The target was an HTH domain-containing protein from Prevotellaceae.

Target sequence: MSESELSERQLNIISMIKGNPFVTGKEMSVTMSVTQRTIERDLSVLQKAGIIRHEGRVNAGVWVILEQGNTNS

Starting nanobody sequence: EVQLVESGGGLVQPGGSLTLSCAASGFTSIIPAMAWYRQAPGKKRELVAGISYSGATRYMDSVKGRFTISRDNAKNSVYLQMNSLRAEDTAVYYCAAYEYSPRRLGGAYTYWGQGTLVTVSS

Here is the predicted structure of the unmutated complex.
Amino acid sequence: MSESELSERQLNIISMIKGNPFVTGKEMSVTMSVTQRTIERDLSVLQKAGIIRHEGRVNAGVWVILEQGNTNS
Amino acid sequence: EVQLVESGGGLVQPGGSLTLSCAASGFTSIIPAMAWYRQAPGKKRELVAGISYSGATRYMDSVKGRFTISRDNAKNSVYLQMNSLRAEDTAVYYCAAYEYSPRRLGGAYTYWGQGTLVTVSS
């Protein structure tokens, strides 16, 4: 999925993860002033698109941003 | 070449303390986040504690109040002060560092150390 296919909110989620990969969905919802369900939907979209992966427990894990179209270098 | 070198593991009695250290080298830019993970035999590797460049911290629930993560940005080092250790804390502890591509949707690469064993036993 390309950058042009993502909403501004989804791009902001990526930016939050880059600054703090340990951020929770609850923290995102508070920071962005949206419901937790909205954040969960956005995270699902980003995960299904192969942009991010969650490692660990829901509120004690880490978000990993996956390389698009490349292997890790 | 990027390297993470852990130290400080060992055998300790229940209730004891250890400090784990991890020095990162070979990074050419700011390391946005560093973390400690652990893996006990037969279990999934789990995040123990993480710290961002700005100092935001995250701890798993079972270690809150007992473990403290800190980092020295000038040395690219991260530390885990472990107090009130319990048998359940026995695991191999891994240092992790995250490096992000400058591209907006560019991926992150997670670098791992080789691990340092912590054994909590009488």

All structures and binding effects were computed rather than measured, and the predictions may be mistaken.

## Design 1: S101K

S101K, in the binder's CDR3, ranked lower than the starting design, which remained the incumbent. Ser101 had hydrogen-bonded through its backbone to target Lys18. The variant could not be placed reliably, so repulsion between the two lysines was only a possible explanation.

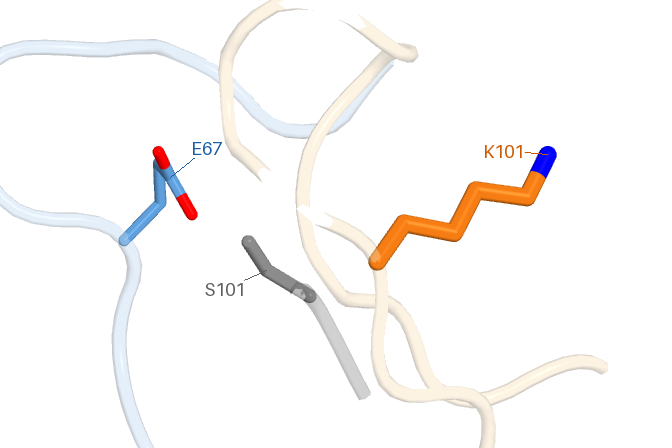
S101K is overlaid on the earlier pose near target Glu67, with the old side chain gray, the new one orange and the target blue. Here and below, any dashes link polar atoms that lie close in one sampled model; only those that persist from model to model count as bonds in the text.

## Design 2: A108L

A108L, also in CDR3, left the ranking essentially unchanged and was not kept. Ala108 had formed a backbone-to-backbone hydrogen bond with target Ile65. Leucine can in principle make the same bond, but the pose was too uncertain to show whether it did.

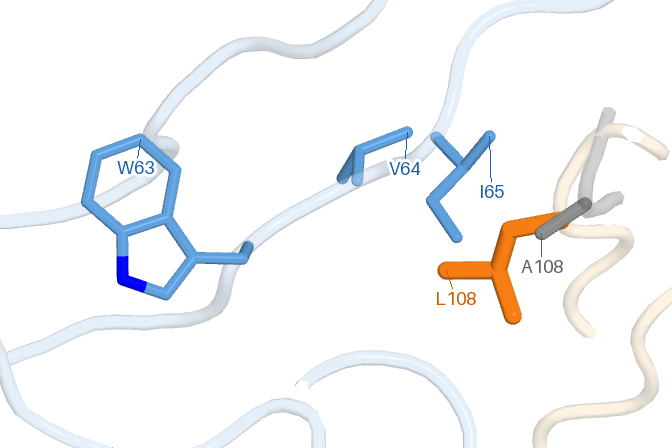
A108L is shown with target Trp63, Val64 and Ile65.

## Design 3: A56K/R58E/Y100I/G106D

A56K/R58E/Y100I/G106D gave a predicted loss. In the incumbent's CDR2, Arg58 had rested against target Phe22, hydrogen-bonded to its backbone and formed a salt bridge with target Glu27. In CDR3, Tyr100 had lain against target Lys18 and Ile65, while binder Ala56 and Gly106 were peripheral. Glutamate at 58 may have repelled Glu27, but no dependable pose emerged and no substitution was isolated.

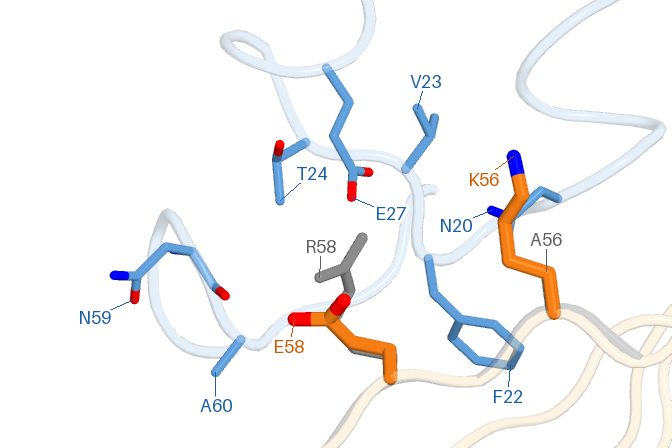
R58E and A56K are overlaid on the earlier pose near target Asn20, Phe22 and Glu27.

## Design 4: S52W/Y98W/L105K/G106I

The S52W/Y98W/L105K/G106I variant was predicted to bind more weakly. In CDR3, Tyr98 had contacted target Val62, and Leu105 target Glu3 and Leu6. Binder Ser52 (CDR2) and Gly106 had only grazed the surface. Added bulk, or a charge beside target Leu6, could have been responsible, although the new geometry was unresolved.

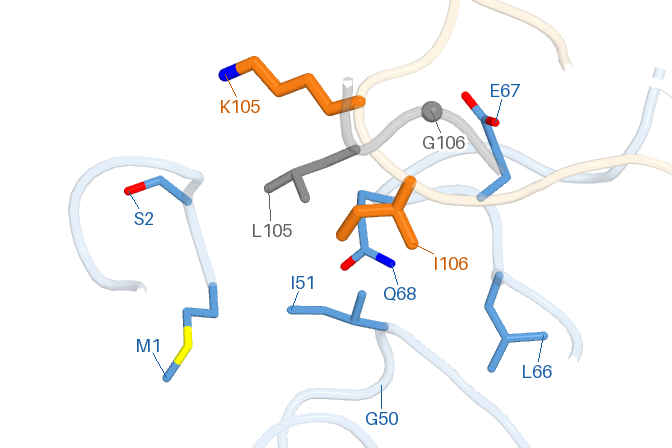
L105K and G106I are overlaid on the earlier pose near target Ile51, Leu66 and Glu67.

## Design 5: A56S

A56S in CDR2 made no appreciable difference to the ranking, and the incumbent stayed. Alanine and serine both made only glancing contact with target Asn20, suggesting that the added hydroxyl found no useful partner.

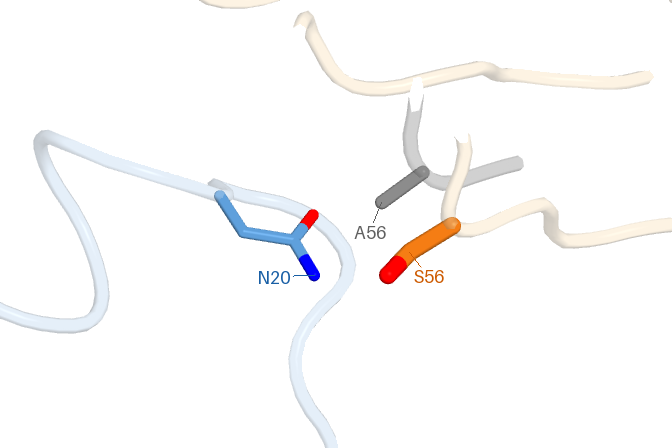
A56S is shown beside target Asn20.

## Design 6: P32N/Y53S/R104L/A108L

P32N/Y53S/R104L/A108L ranked higher and became the incumbent. In CDR1, Asn32 hydrogen-bonded to the backbone of target Lys18, which proline, lacking a donor, had only brushed. In CDR2, Ser53 lightly approached target Gly19, whereas tyrosine had made no lasting contact.

In CDR3, Leu104 gave up arginine's salt bridge with target Glu3 for nonpolar contact with target Ile14, keeping its backbone bond to Lys18. Leu108 retained the bond to target Ile65 and added contact with Val64. Elsewhere, binder Tyr100 gained hydrogen bonds to the target backbone at Trp63 and Ile65, while framework Tyr37 lost its bond to target Glu55. Because A108L alone had been neutral, the gain probably required at least one other substitution.

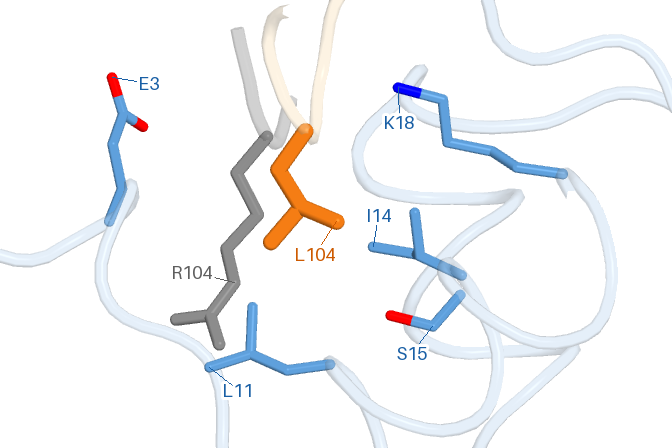
R104L is shown with target Glu3, Leu11, Ile14 and Lys18.

## Design 7: Y98L/G107P

The CDR3 pair Y98L/G107P was predicted to stabilize the complex and was carried forward. Leu98 kept tyrosine's contacts with target Phe22 and Val62 and also reached Pro21. Pro107 leaned against target Glu67, replacing glycine's backbone hydrogen bond. Binder Tyr100 gained contact with target Ile17 and Pro21 but lost its bond to Ile65, and binder Arg103 lost its salt bridge with Glu67. Leucine may have fitted the nonpolar patch better and proline may have stiffened the loop, but their effects were not separated.

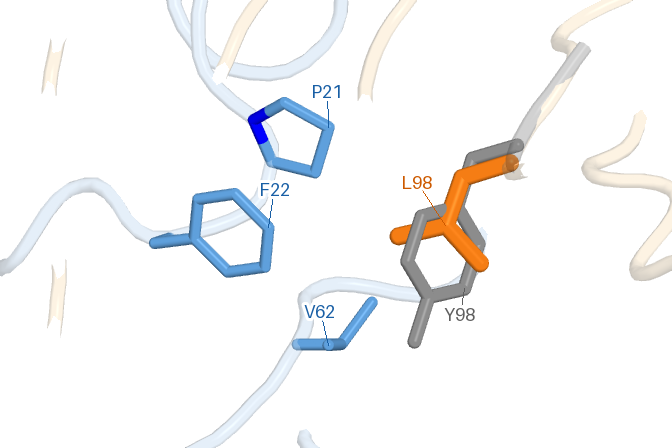
Y98L is shown with target Pro21, Phe22 and Val62.

## Design 8: A35W/L98E/L105V/L108M

A35W/L98E/L105V/L108M produced a large predicted loss. The three CDR3 leucines had covered mostly nonpolar target surface: Leu98 at Pro21, Phe22 and Val62, Leu105 at Glu3, Leu6 and Ile14, and Leu108 at Val64. Ala35 in CDR1 had just reached target Phe22. Burying glutamate or crowding Phe22 with tryptophan could have been costly, but there was no trustworthy pose to confirm either.

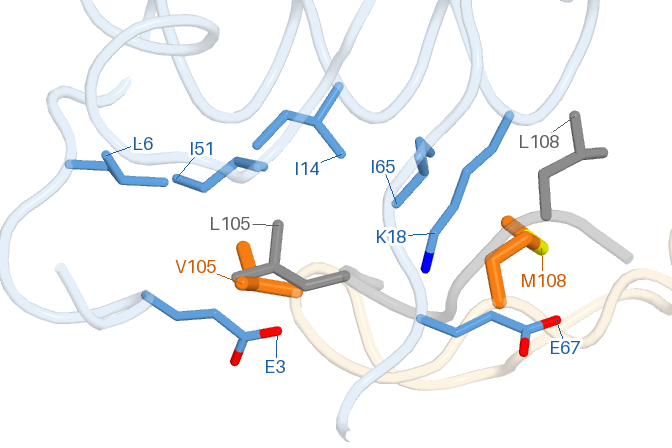
L105V and L108M are shown with target Glu3, Leu6, Ile14 and Ile65.

## Design 9: Y109T

With Y109T in CDR3, the nanobody was predicted to bind more tightly and became the incumbent. Tyr109 had only skimmed target Glu67, and threonine had no persistent target partner. The contacts did not explain the gain.

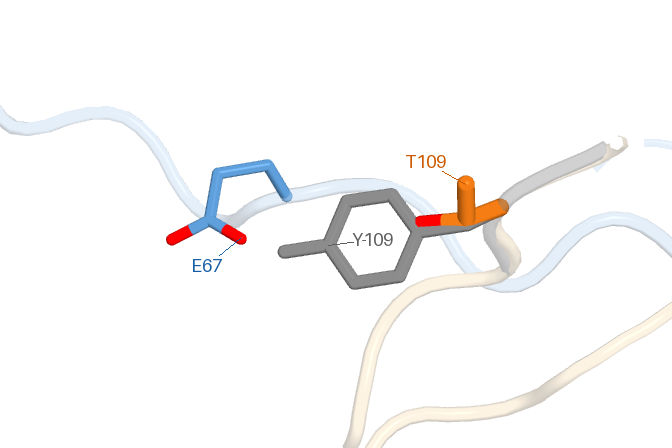
Y109T is shown near target Glu67.

## Design 10: P107W

P107W in CDR3 ranked far lower. Tryptophan contacted target Glu67, as proline had, but binder Leu98 lost contact with target Val62, and binder Tyr100 with target Ile17. These indirect losses suggested that adding a bulky ring, or removing proline's constraint, shifted the loop on the nonpolar surface.

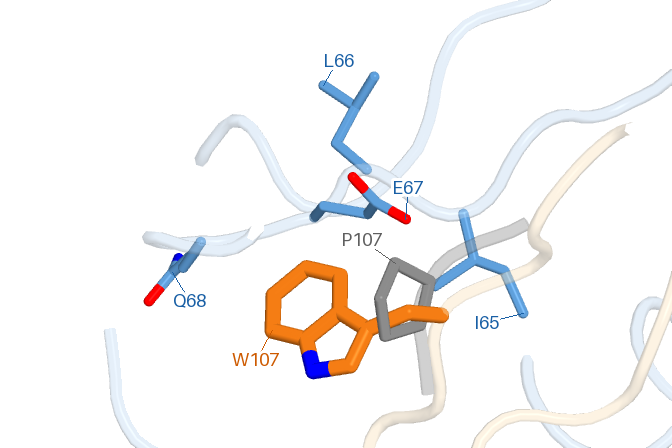
P107W is shown with target Ile65, Leu66, Glu67 and Gln68.

## Design 11: S54T/Y100I/S101W/G106Y

S54T/Y100I/S101W/G106Y was predicted to destabilize the complex greatly. Binder Tyr100 had contacted target Ile17, Lys18, Pro21 and Ile65 and hydrogen-bonded to the Trp63 backbone. Binder Ser101 had made a backbone bond to Lys18, while Ser54 (CDR2) and Gly106 were marginal. Isoleucine lacks tyrosine's reach and hydroxyl, and the new aromatics may have crowded CDR3, but an uncertain pose left the cause open.

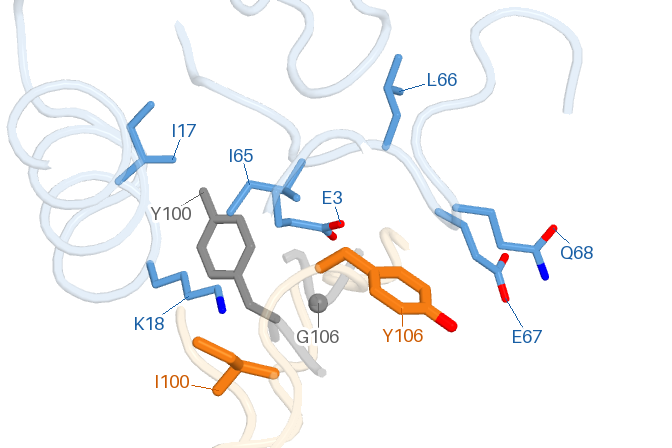
Y100I and G106Y are shown with target Ile17, Lys18, Ile65 and Glu67.

## Design 12: G50N/R58Y/Y100H/L108V

G50N/R58Y/Y100H/L108V ranked far below the incumbent. In CDR2, it added a side chain at Gly50, close to target Phe22, and removed the Arg58 charge that had paired with target Glu27. In CDR3, it shortened the widely connected Tyr100 as well as Leu108, which had reached target Val64. Both loops may have lost their fit, although the new contacts could not be assigned.

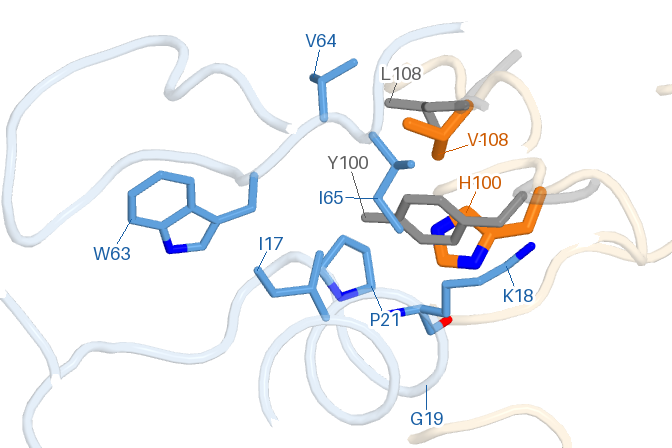
Y100H and L108V are shown with target Ile17, Pro21, Trp63 and Val64.

## Design 13: N32E/S52E/R58S/L105D

For N32E/S52E/R58S/L105D, the predicted loss was large. Binder Asn32 had bonded to the target Lys18 backbone, Ser52 had contacted target Asn20, Arg58 had held target Phe22 and Glu27, and Leu105 had covered target Glu3, Leu6 and Ile14. The variant had no reliable placement. Plausible costs included losing the salt bridge and putting aspartate among acidic and nonpolar neighbours.

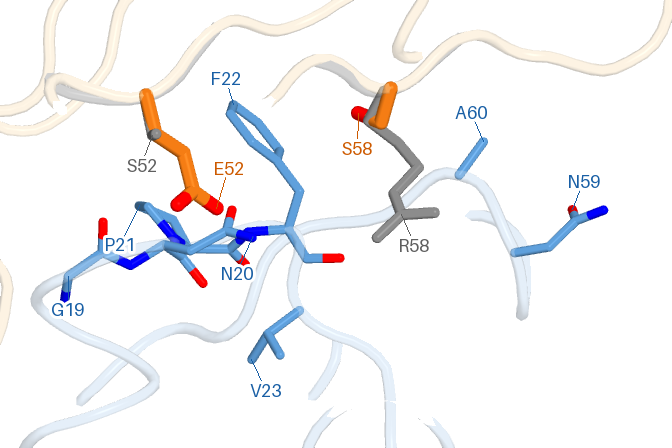
R58S and S52E are overlaid on the earlier pose near target Gly19, Asn20 and Phe22.

## Design 14: S29G/L98Y/R103Y/L104R

The S29G/L98Y/R103Y/L104R variant was predicted to bind much more weakly. In CDR3, the restored Tyr98 kept target Phe22 and Val62 but lost Pro21. Arg104 lay against target Glu3 and Leu11, as leucine did in the incumbent, and regained the Glu3 salt bridge but lost the backbone bond to target Lys18. Tyr103 kept its own backbone bond to Lys18. In CDR1, position 29 stayed out of the interface and Ala35 gained contact with Phe22. The added salt bridge evidently did not offset the other changes.

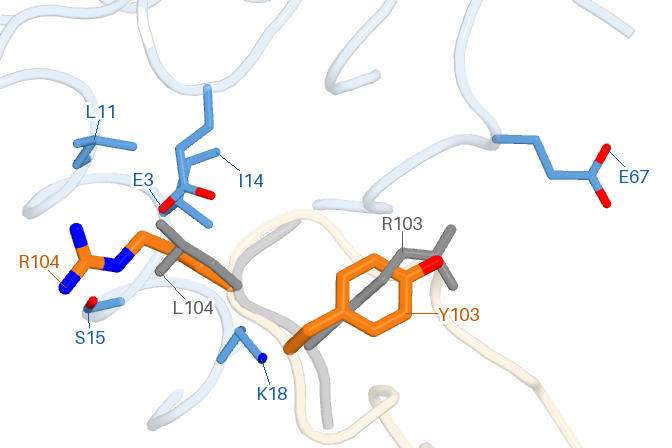
L104R and R103Y are shown with target Glu3, Leu11, Lys18 and Glu67.

## Design 15: L108M

L108M in CDR3 ranked lower. Methionine preserved the contact with target Val64 and the backbone bond to Ile65, and binder Leu104 gained contact with target Ser15. However, binder Leu98 and Tyr100 lost target Val62 and Ile17, respectively, as they had with P107W. The longer, more flexible side chain may have seated the loop differently.

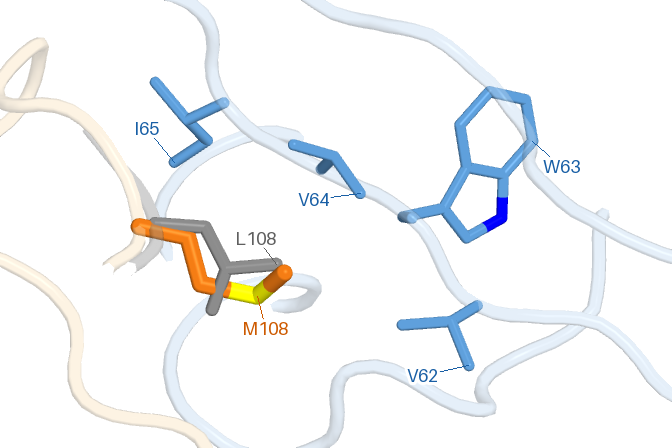
L108M is shown with target Val62, Trp63, Val64 and Ile65.

## Design 16: I30S/I51Y/A56S/E99R

I30S/I51Y/A56S/E99R brought a predicted gain and became the incumbent. Before and after, binder positions 30 (CDR1) and 99 (CDR3) lacked stable target contacts, while CDR2 positions 51 and 56 only grazed target Phe22 and Asn20, respectively.

The changes appeared nearby. Binder Ser52 and Ser54 gained hydrogen bonds to the target Gly19 backbone, and Ser52 also met Phe22. Framework Leu47 lost contact with target Gly61, and binder Ser101 lost its bond to target Lys18. The substitutions may have settled CDR2 indirectly, although A56S alone had been neutral in the starting design.

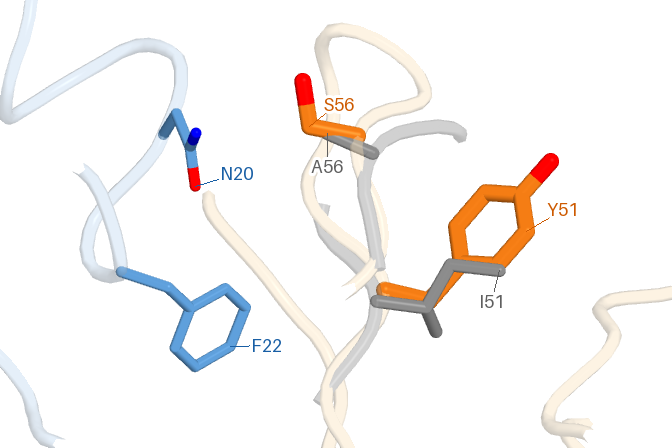
I51Y and A56S are shown with target Asn20 and Phe22.

## Design 17: S53Y/R99E/R103Y/P107G

S53Y/R99E/R103Y/P107G was predicted to destabilize the complex severely. Binder Tyr53 lost serine's light contact with target Lys18 and Gly19, and its CDR2 neighbours Ser52 and Ser54 lost their newly gained Gly19 bonds. In CDR3, Tyr103 kept the backbone bond to Lys18 but lacked the salt bridge to target Glu67 that Arg103 had by then recovered. Gly107 exchanged proline's contact with Glu67 for a backbone bond, and position 99 still had no steady partner. Binder Leu104 lost target Leu11, while Leu47 regained target Gly61. Disturbance of both loops probably contributed.

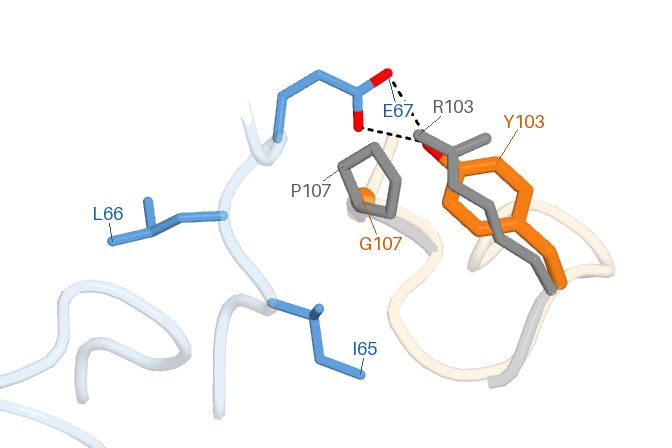
P107G and R103Y are shown with target Ile65, Leu66 and Glu67.

## Final design

Design 16 was the best overall and ranked far higher than the start. It carried I30S/P32N/I51Y/Y53S/A56S/Y98L/E99R/R104L/G107P/A108L/Y109T, and its interface was modelled with confidence.

Final sequence: EVQLVESGGGLVQPGGSLTLSCAASGFTSSINAMAWYRQAPGKKRELVAGYSSSGSTRYMDSVKGRFTISRDNAKNSVYLQMNSLRAEDTAVYYCAALRYSPRLLGPLTTYWGQGTLVTVSS

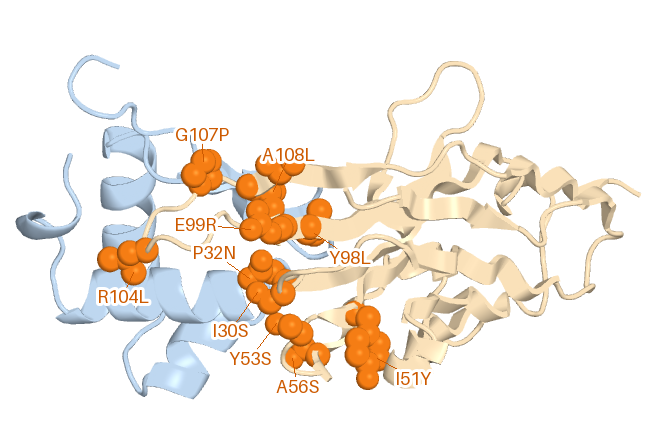
The final complex is shown with the target pale blue, the binder pale orange and the side chains that differ from the start as orange spheres.

## What the predictions favored

The predictions favored a CDR3 that laid nonpolar side chains across the target. Leu98 covered target Pro21, Phe22 and Val62, while Tyr100 spanned target Ile17, Lys18, Pro21 and Ile65 and bonded to the Trp63 backbone. Leucines at 104 and 105 covered target Glu3, Leu6, Leu11 and Ile14. Single substitutions gave the firmest preferences: proline over tryptophan at 107, leucine over methionine at 108, and threonine over tyrosine at 109.

Around this core, the preferred binder hydrogen-bonded to the target backbone: Asn32, Arg103 and Leu104 at Lys18, the small polar Ser52 and Ser54 at Gly19, Arg58 at Phe22, and Leu108 at Ile65. Binder Ala33 and Leu47 helped enclose target Phe22. Binder Arg58, Arg103 and Glu46 complemented the charges of target Glu27, Glu67 and Arg57, respectively.

The predictions disfavored replacing binder Arg58 or Tyr100, placing charges at 98 or 105, and enlarging Gly106, although all of this evidence came from combined substitutions. They also argued against changes that kept a local contact while drawing CDR3 away from target Ile17 and Val62.